A phenylalanine in a loop, flanked in sequence by serines, a glutamine and arginines, was the most distinctive residue of the site studied here. It belongs to a DUF371 domain-containing protein from the TACK group of archaea, which served as the target for a helical minibinder of 71 residues. All structures and binding outcomes below were computational predictions, and none was measured in the laboratory.

Target sequence: MTKLLEVIVFQGHPLVRALHPSTMELTRERELTQRGDCVIGVSADKAACDLSSAVKDALRTAGVSVTFTIRVGGEHFEFTARGSRGLLLDDRRDMVIRRSQFISPRTLAIRAEAAARDIPRALVDRLREGERGLLTLQVNFA

Starting binder sequence: SLLAALEEARREWRRILERGGEEDARDAMDDTLDRLRERFRRRRPGSGREAEEFERRIEATRRWFREQVAQ

This is the structural model for those sequences.
């Protein structure tokens, strides 16, 4: 099994709520006001457009398996999603992981097995304290 | 215009819902409304009345969407 990896560093924020039922998001913006249900991290060091070319190509493989891991302090949460040939991966501010199959420039992956509301509350509590987080994206080829 | 953009968006979301794509339609709605808010914010509207009207139209759109899903 060949694996490709990307790591995105971000910060928590007091306004993170992580209650959105179908998405979770990171943003390069430093401020968070109205989007706290879906945005789980701010000040991300990458947006959708900033993923490496190799990872972007791998994500554009129809139905490819993608493993996401969120780490904050000693807490972690792992789930899977799928790539798609239709992924645009060209947004300059955000990245979004979706349970649905909807694709916009921000969409990293579709048919995710988790959304923001599925993140353990202990992890969300750390995000609300402003702690630094890592999102690891791993594309798994058959 | 805002009204024209929302009317076109409502037609698209209804088409998705008709195909059974409720989650897809909700994501499309949220994405569109977030982008409209971002554009409105960048435009730096000149009055509180304009901002209040913008938010009323966004909320009416969300209510309309919930009614479509409930049908």
């Amino acid at each position: 099994m060949t694996k490709l990896l990307e790591v995105i560093v971000f910060q928590g924020h007091p306004l993170v709520r992580a209650l959105h039922p179908s998405t979770m998001e990171l943003t390069r913006e430093r401020e968070l006001t109205q989007r706290g249900d879906c945005v789980i991290g701010v000040s991300a060091d990458k947006a959708a457009c900033d993923l490496s070319s190799a990872v972007k190509d791998a994500l554009r493989t129809a139905g490819v398996s993608v493993t996401f891991t969120i780490r904050v302090g000693g807490e972690h949460f792992e789930f899977t999603a799928r790539g798609s040939r239709g992924l645009l991966l060209d947004d300059r501010r955000d990245m979004v992981i979706r349970r649905s199959q909807f694709i916009s420039p921000r969409t990293l992956a579709i048919r995710a097995e988790a959304a923001a509301r599925d993140i353990p509350r202990a992890l969300v509590d750390r995000l609300r304290e402003g702690e630094r987080g890592l999102l690891t994206l791993q594309v798994n080829f058959a | 215009s805002l009204l024209a953009a929302l009317e076109e968006a409502r037609r698209e979301w209804r088409r998705i819902l008709e195909r059974g794509g409720e989650e897809d339609a909700r994501d499309a709605m949220d994405d569109t409304l977030d982008r409209l808010r971002e554009r409105f914010r960048r435009r730096r509207p000149g009055s509180g009345r304009e901002a209040e009207e913008f938010e009323r139209r966004i909320e009416a759109t969300r209510r309309w969407f919930r009614e479509q899903v409930a049908q």

The starting binder met the target through helix 2. Binder residues D27, A28 and D31 lay against that phenylalanine, F102, while E23 and D24 touched the loops nearby. Farther along the helix, D34, E38 and R42 faced a mixture of acidic and basic target side chains. Each new design was made by mutating the working design, the best found so far, and was compared with it.

The first design, D24N/D27E/R42Q, came out far behind in the prediction, with no reliable binding pose. Binder D24 had hydrogen bonded to the backbone of target Q101, and D27 had combined hydrogen bonds to target S22 and S100 with a salt bridge to R98. Neutralizing one aspartate and lengthening the other may have outweighed any relief of the repulsion between binder R42 and target R93.

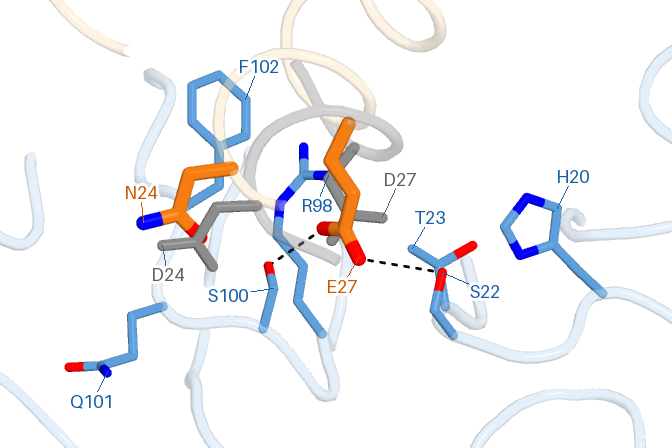
D27E and D24N near target S22, R98, S100, Q101 and F102, with old side chains gray, new ones orange and target residues blue. Dashes in these pictures mark polar contacts in a single prediction; only those that persist from model to model count as bonds in the text.

L2F/E38R/R57D was predicted to improve binding and became the working design. Binder E38 had paired with target R93 but sat near the like charge of E29. Arginine instead formed salt bridges with target E29 and D94, though it approached R35, and binder D31 gained a hydrogen bond to target S104. Positions 2 and 57, in helices 1 and 3, made no lasting target contact, so the charge reversal at 38 was the likeliest cause.

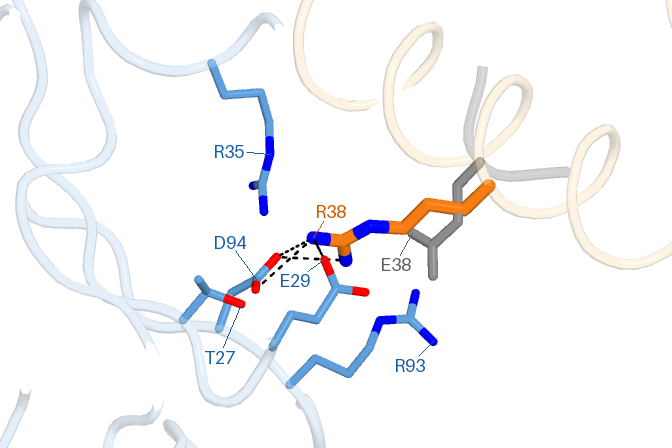
E38R among target E29, R35, R93 and D94.

With R26E/D27N/R38E, predicted affinity fell sharply and no dependable pose emerged. Binder R26 had not engaged the target, but the other mutations removed the charges that had paired with target R98, E29 and D94. Either loss could have contributed.

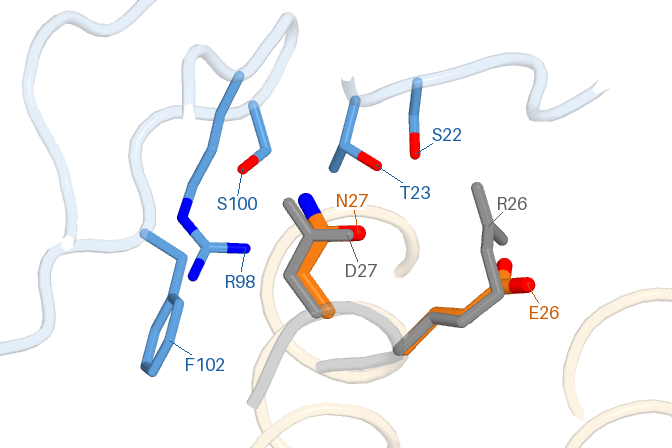
D27N and R26E laid onto the earlier pose, near target S22, R98, S100 and F102.

R38M alone was predicted to bind more weakly. Methionine rested against target R93 but could not form arginine's salt bridges with E29 and D94. This suggested that positive charge was worth more here than a long nonpolar chain.

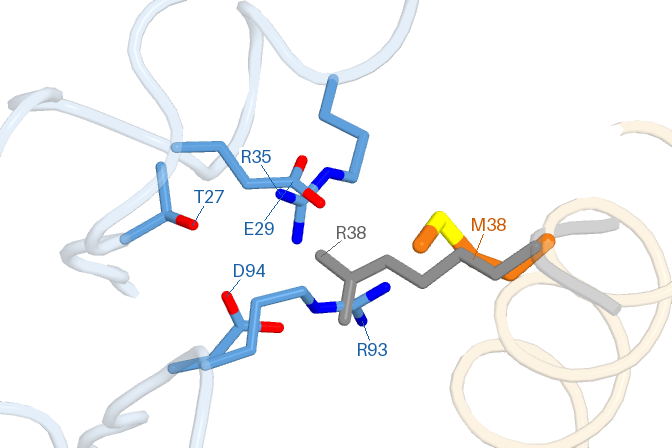
R38M beside target E29, R93 and D94.

The combination D30N/R38L/R42N was predicted to be strongly deleterious and could not be placed on the target with confidence. Binder D30 had only grazed target H20, and R42 had faced a like charge. Leucine at 38 gave up the acidic partners, as methionine had, although the known contacts did not explain the larger decline.

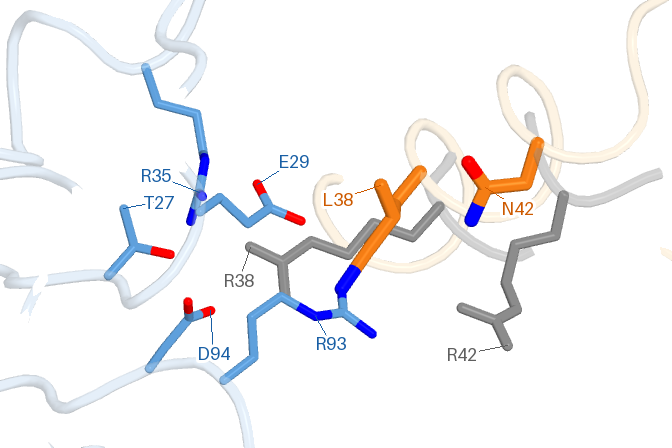
R38L and R42N near target E29, R35, R93 and D94.

D31I by itself was predicted to impair binding severely, leaving the pose uncertain. The aspartate had bridged target R98 and R106, hydrogen bonded to S104 and touched F102. Isoleucine might suit an aromatic neighbor, but it offered nothing to the arginines or the serine hydroxyl.

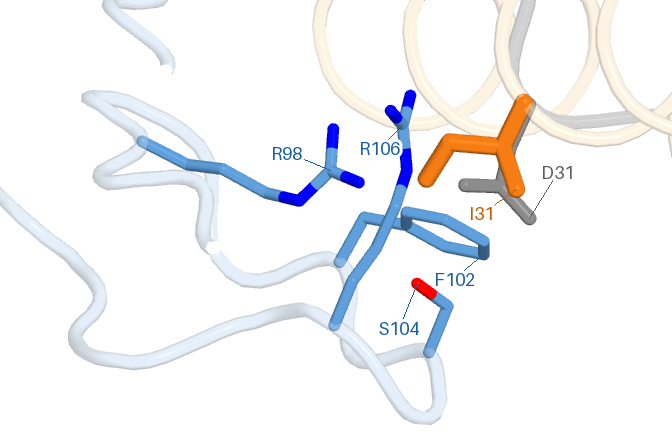
D31I laid onto the earlier pose, among target R98, F102, S104 and R106.

D30Q/D31W/R37L came out behind in the prediction and adopted a different pose. The tryptophan lay against target L88, S104 and P105, while the faint contacts of binder positions 30 and 37 with target H20 and Q34 disappeared. The new nonpolar contacts apparently did not make up for the aspartate's polar network.

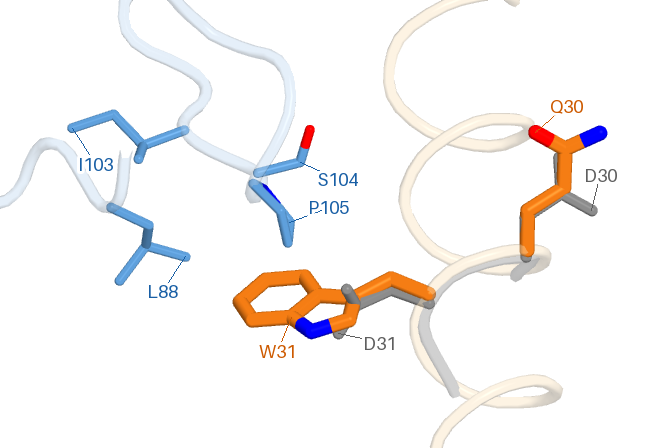
D31W and D30Q near target L88, S104 and P105, with the old binder laid onto the new pose.

Predicted affinity fell with L3A/R14Q/R38E. Neither helix 1 position held a persistent contact with the target. Glutamate at 38 recovered its salt bridge to target R93, but lost arginine's acidic partners and again faced E29. Binder D34 also moved from the vicinity of target D94 toward another acid, E25.

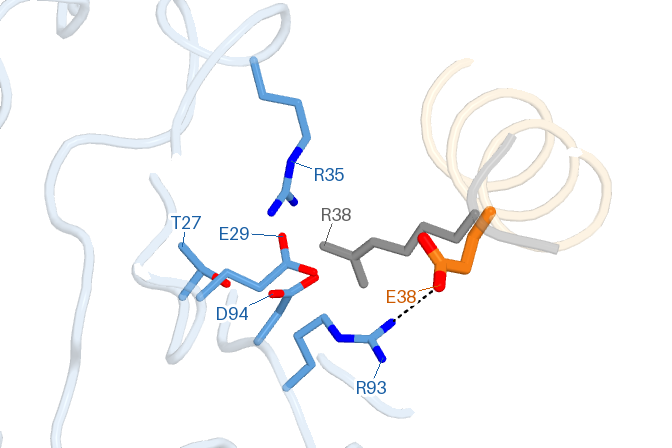
R38E among target E29, R35, R93 and D94.

D34E was predicted to weaken binding. The binder's aspartate had paired with target R35 while lying near the like charge of D94, whereas the longer glutamate found no stable partner. Binder R38 also lost its salt bridge to target E29, so the added methylene may have cost something beyond its own position.

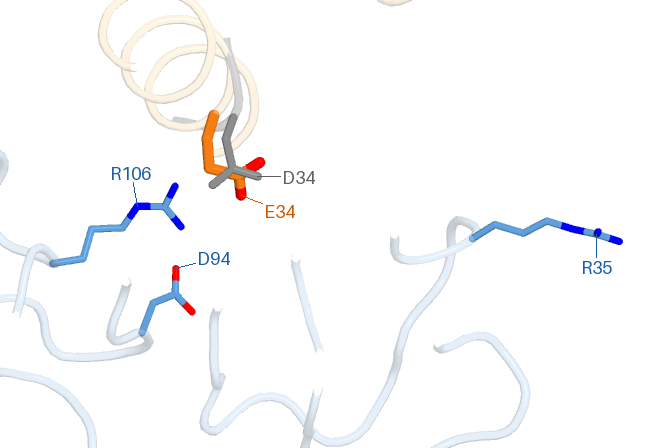
D34E near target R35, D94 and R106.

For D24N/R26E/R38E, the prediction was of much weaker binding, without a credible pose. The reversal at 38 again removed the partner of target E29 and D94, and asparagine may have altered the hydrogen bond from position 24 to the backbone of target Q101. The individual contributions could not be separated.

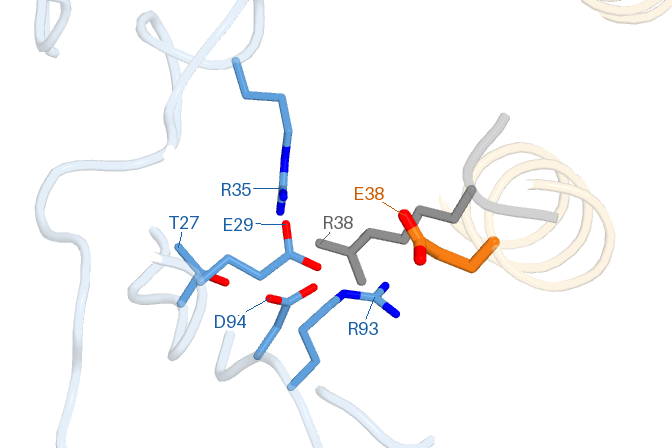
R38E with target T27, E29, R35, R93 and D94.

E23F/R26I/D31A came out far behind in the prediction and had no well-defined pose. Phenylalanine replaced a glutamate that had lain against target S22 and S100, and position 26 had been free of steady contacts. Alanine at 31 removed the carboxylate between target R98 and R106, a plausible cause given the result with isoleucine.

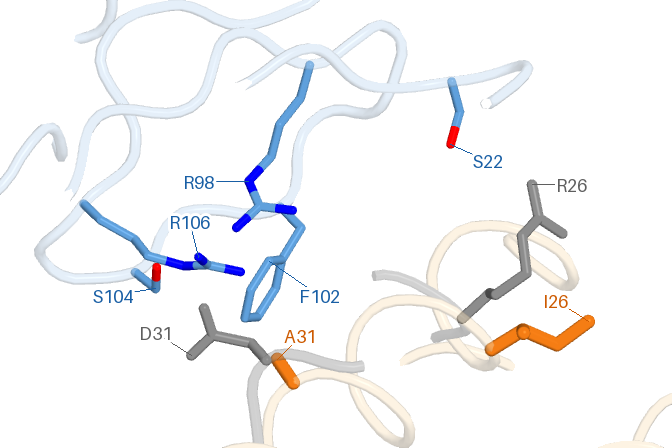
D31A and R26I laid onto the earlier pose, near target R98, F102, S104 and R106.

The single mutation D27N caused a large fall in predicted affinity, and the binder could no longer be reliably positioned. Asparagine is close to aspartate in size and can still form hydrogen bonds, but it cannot form a salt bridge with target R98. The charge therefore appeared essential, perhaps also for the bonds to target S22 and S100.

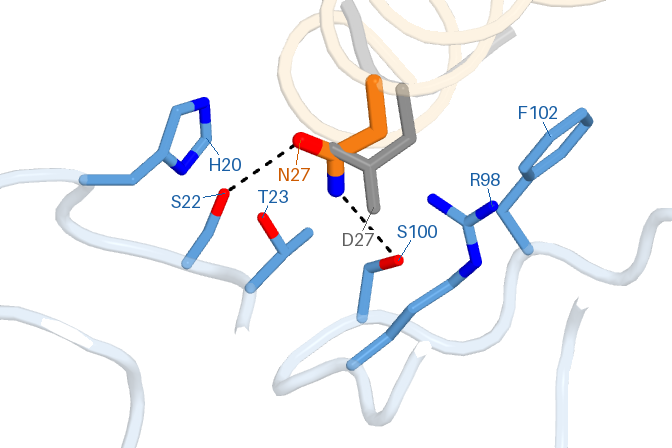
D27N among target S22, R98, S100 and F102.

E23M was predicted to bind more tightly and was adopted as the working design. Glutamate had touched target S22 and S100 without forming a salt bridge or hydrogen bond. Methionine kept those contacts and also reached target R99. A flexible nonpolar chain probably covered this surface without the cost of partly burying an unpaired charge.

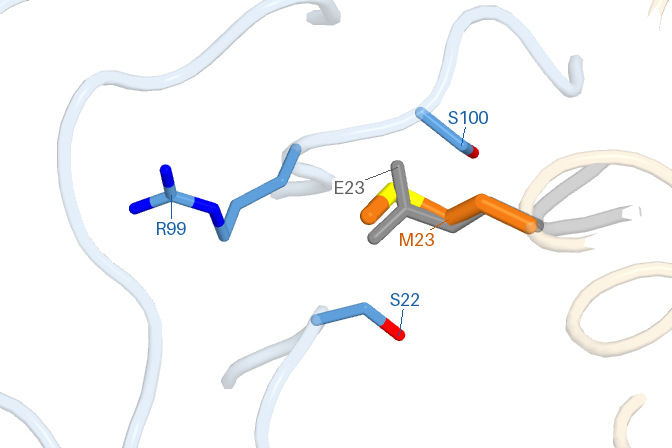
E23M against target S22, R99 and S100.

D57R, which restored the starting residue, was predicted to be neutral and was not retained. Neither side chain at this helix 3 position engaged the target, which suggested that R57D had contributed little to the earlier gain.

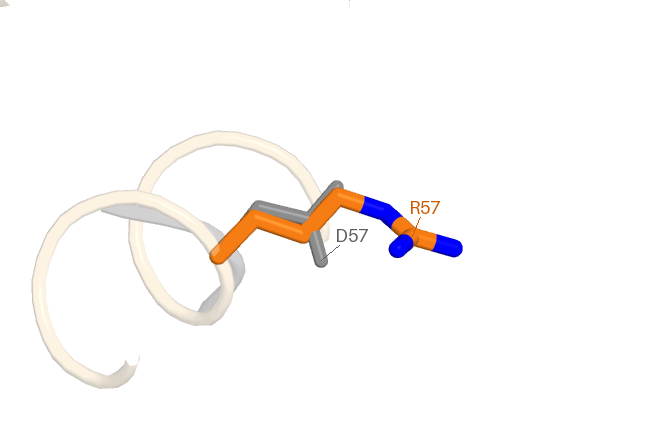
D57R, with no target residue close enough to be drawn.

G20A/D34V/D57R came out ahead in the prediction, and all three mutations were carried forward. Valine at 34 gave up the salt bridge to target R35, but escaped the repulsion from D94 and, unlike glutamate, settled against R106. Binder D24 gained a hydrogen bond to the backbone of target F102, while binder D27 and R38 made closer contact with target R98 and R93, respectively. Since D57R alone had been neutral, the gain probably came from valine or from alanine at 20, which made no steady target contact but might have stabilized helix 1.

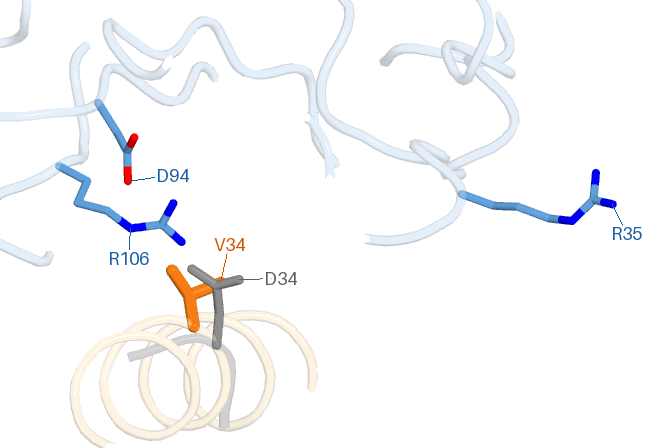
D34V near target R35, D94 and R106.

M23H/D31W/V34F was predicted to impair binding greatly, and no trustworthy pose was found. Aromatic rings replaced the methionine against target R99, the valine against R106 and the aspartate that had paired with R98 and R106. Crowding was possible, and losing D31 had already proved deleterious on its own in the predictions.

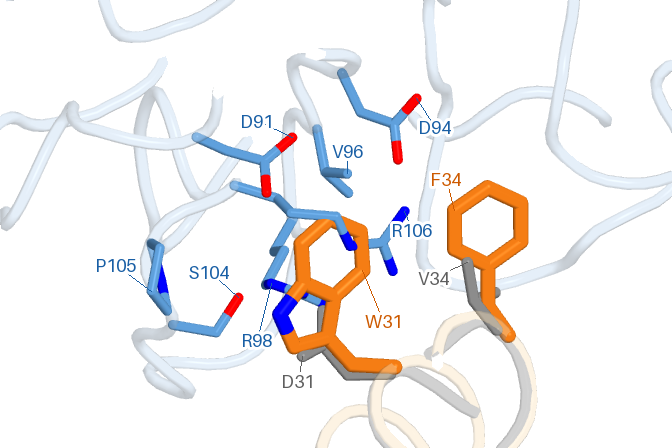
D31W and V34F laid onto the earlier pose, near target D94, R98, S104 and R106.

Predicted affinity dropped steeply with I16M/A28W/R37A. Position 16 remained away from the target. Tryptophan at 28 touched target F102, as alanine had, but binder D24 lost its hydrogen bond to that residue's backbone. R37A removed a hydrogen bond to target Q34, and binder R41 lost a salt bridge to target E29. The bulky ring may have shifted the helix, though the loss of R37 could also have mattered.

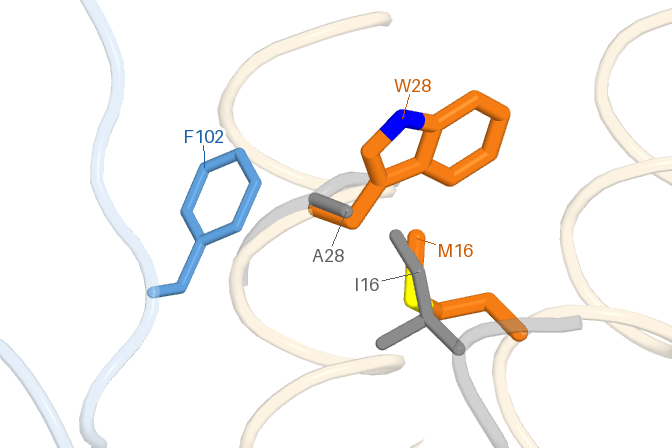
A28W and I16M, shown with target F102.

A28Y/D30R/R38H was predicted to bind far more weakly, with its placement unresolved. Tyrosine added bulk against target F102, and arginine displaced the aspartate that by then hydrogen bonded to target H20. Histidine at 38, shorter than arginine and mostly uncharged, was probably a poor partner for target E29 and D94.

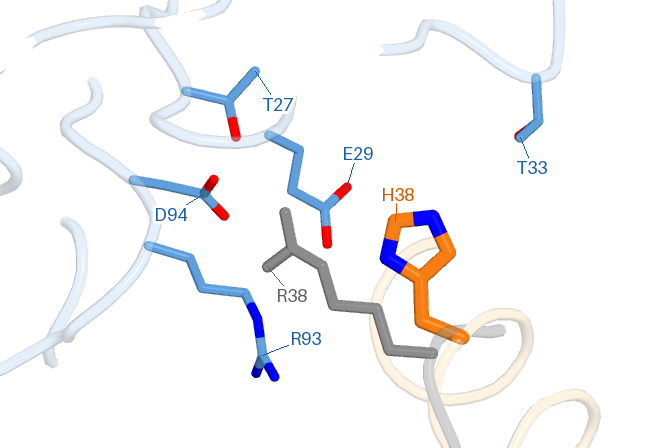
R38H laid onto the earlier pose, near target E29, R93 and D94.

M23L/D27P/R41P was predicted to be highly deleterious and yielded no convincing pose. The prolines removed the binder's salt bridges from position 27 to target R98 and from position 41 to target E29. Because proline lacks a backbone amide hydrogen, they probably also distorted helix 2, obscuring any effect of leucine at 23.

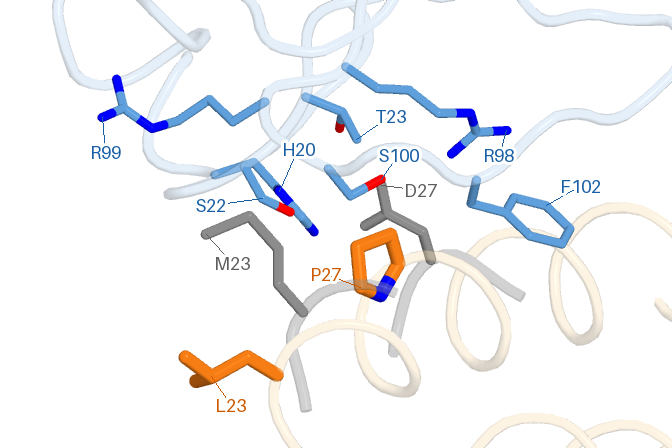
D27P and M23L laid onto the earlier pose, near target S22, R98, R99, S100 and F102.

The best design overall carried L2F/G20A/E23M/D34V/E38R relative to the start. It was predicted to bind far more tightly than the starting binder, and its interface was modelled with confidence.

Final binder sequence: SFLAALEEARREWRRILERAGEMDARDAMDDTLVRLRRRFRRRRPGSGREAEEFERRIEATRRWFREQVAQ

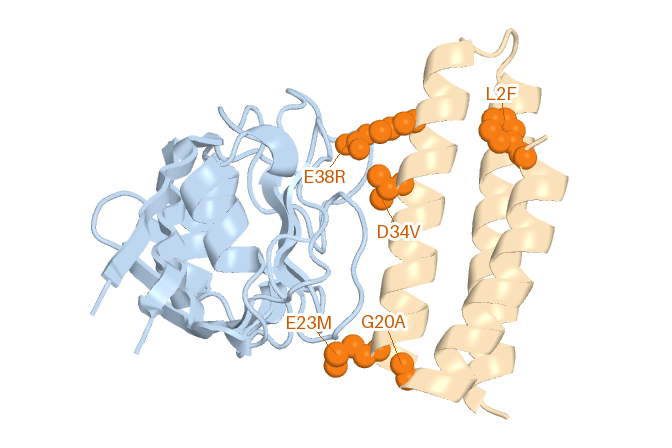
The final complex, with the target pale blue, the binder pale orange and side chains that differ from the start as orange spheres.

The predictions favored a single helix anchored beside target F102 by aspartates at binder positions 27 and 31. D27 served target S22, S100 and R98, while D31 served R98, R106 and S104, and every design that replaced either came out behind. Arginine was preferred at 38, facing target E29 and D94. Nonpolar side chains of modest size were favored at the flanks: methionine at 23 against target S22, R99 and S100, and probably valine at 34 against R106. On weaker evidence, drawn from combined mutations, the predictions also favored keeping a small alanine at 28 against F102, along with binder D24, D30, R37 and R41 for their polar contacts with the target's Q101–F102 backbone, H20, Q34 and E29, respectively. They argued against neutralizing either anchor, putting an acidic or neutral residue at 38 or placing glutamate at 34, and, more tentatively, against adding aromatic rings to the binding face or prolines to helix 2.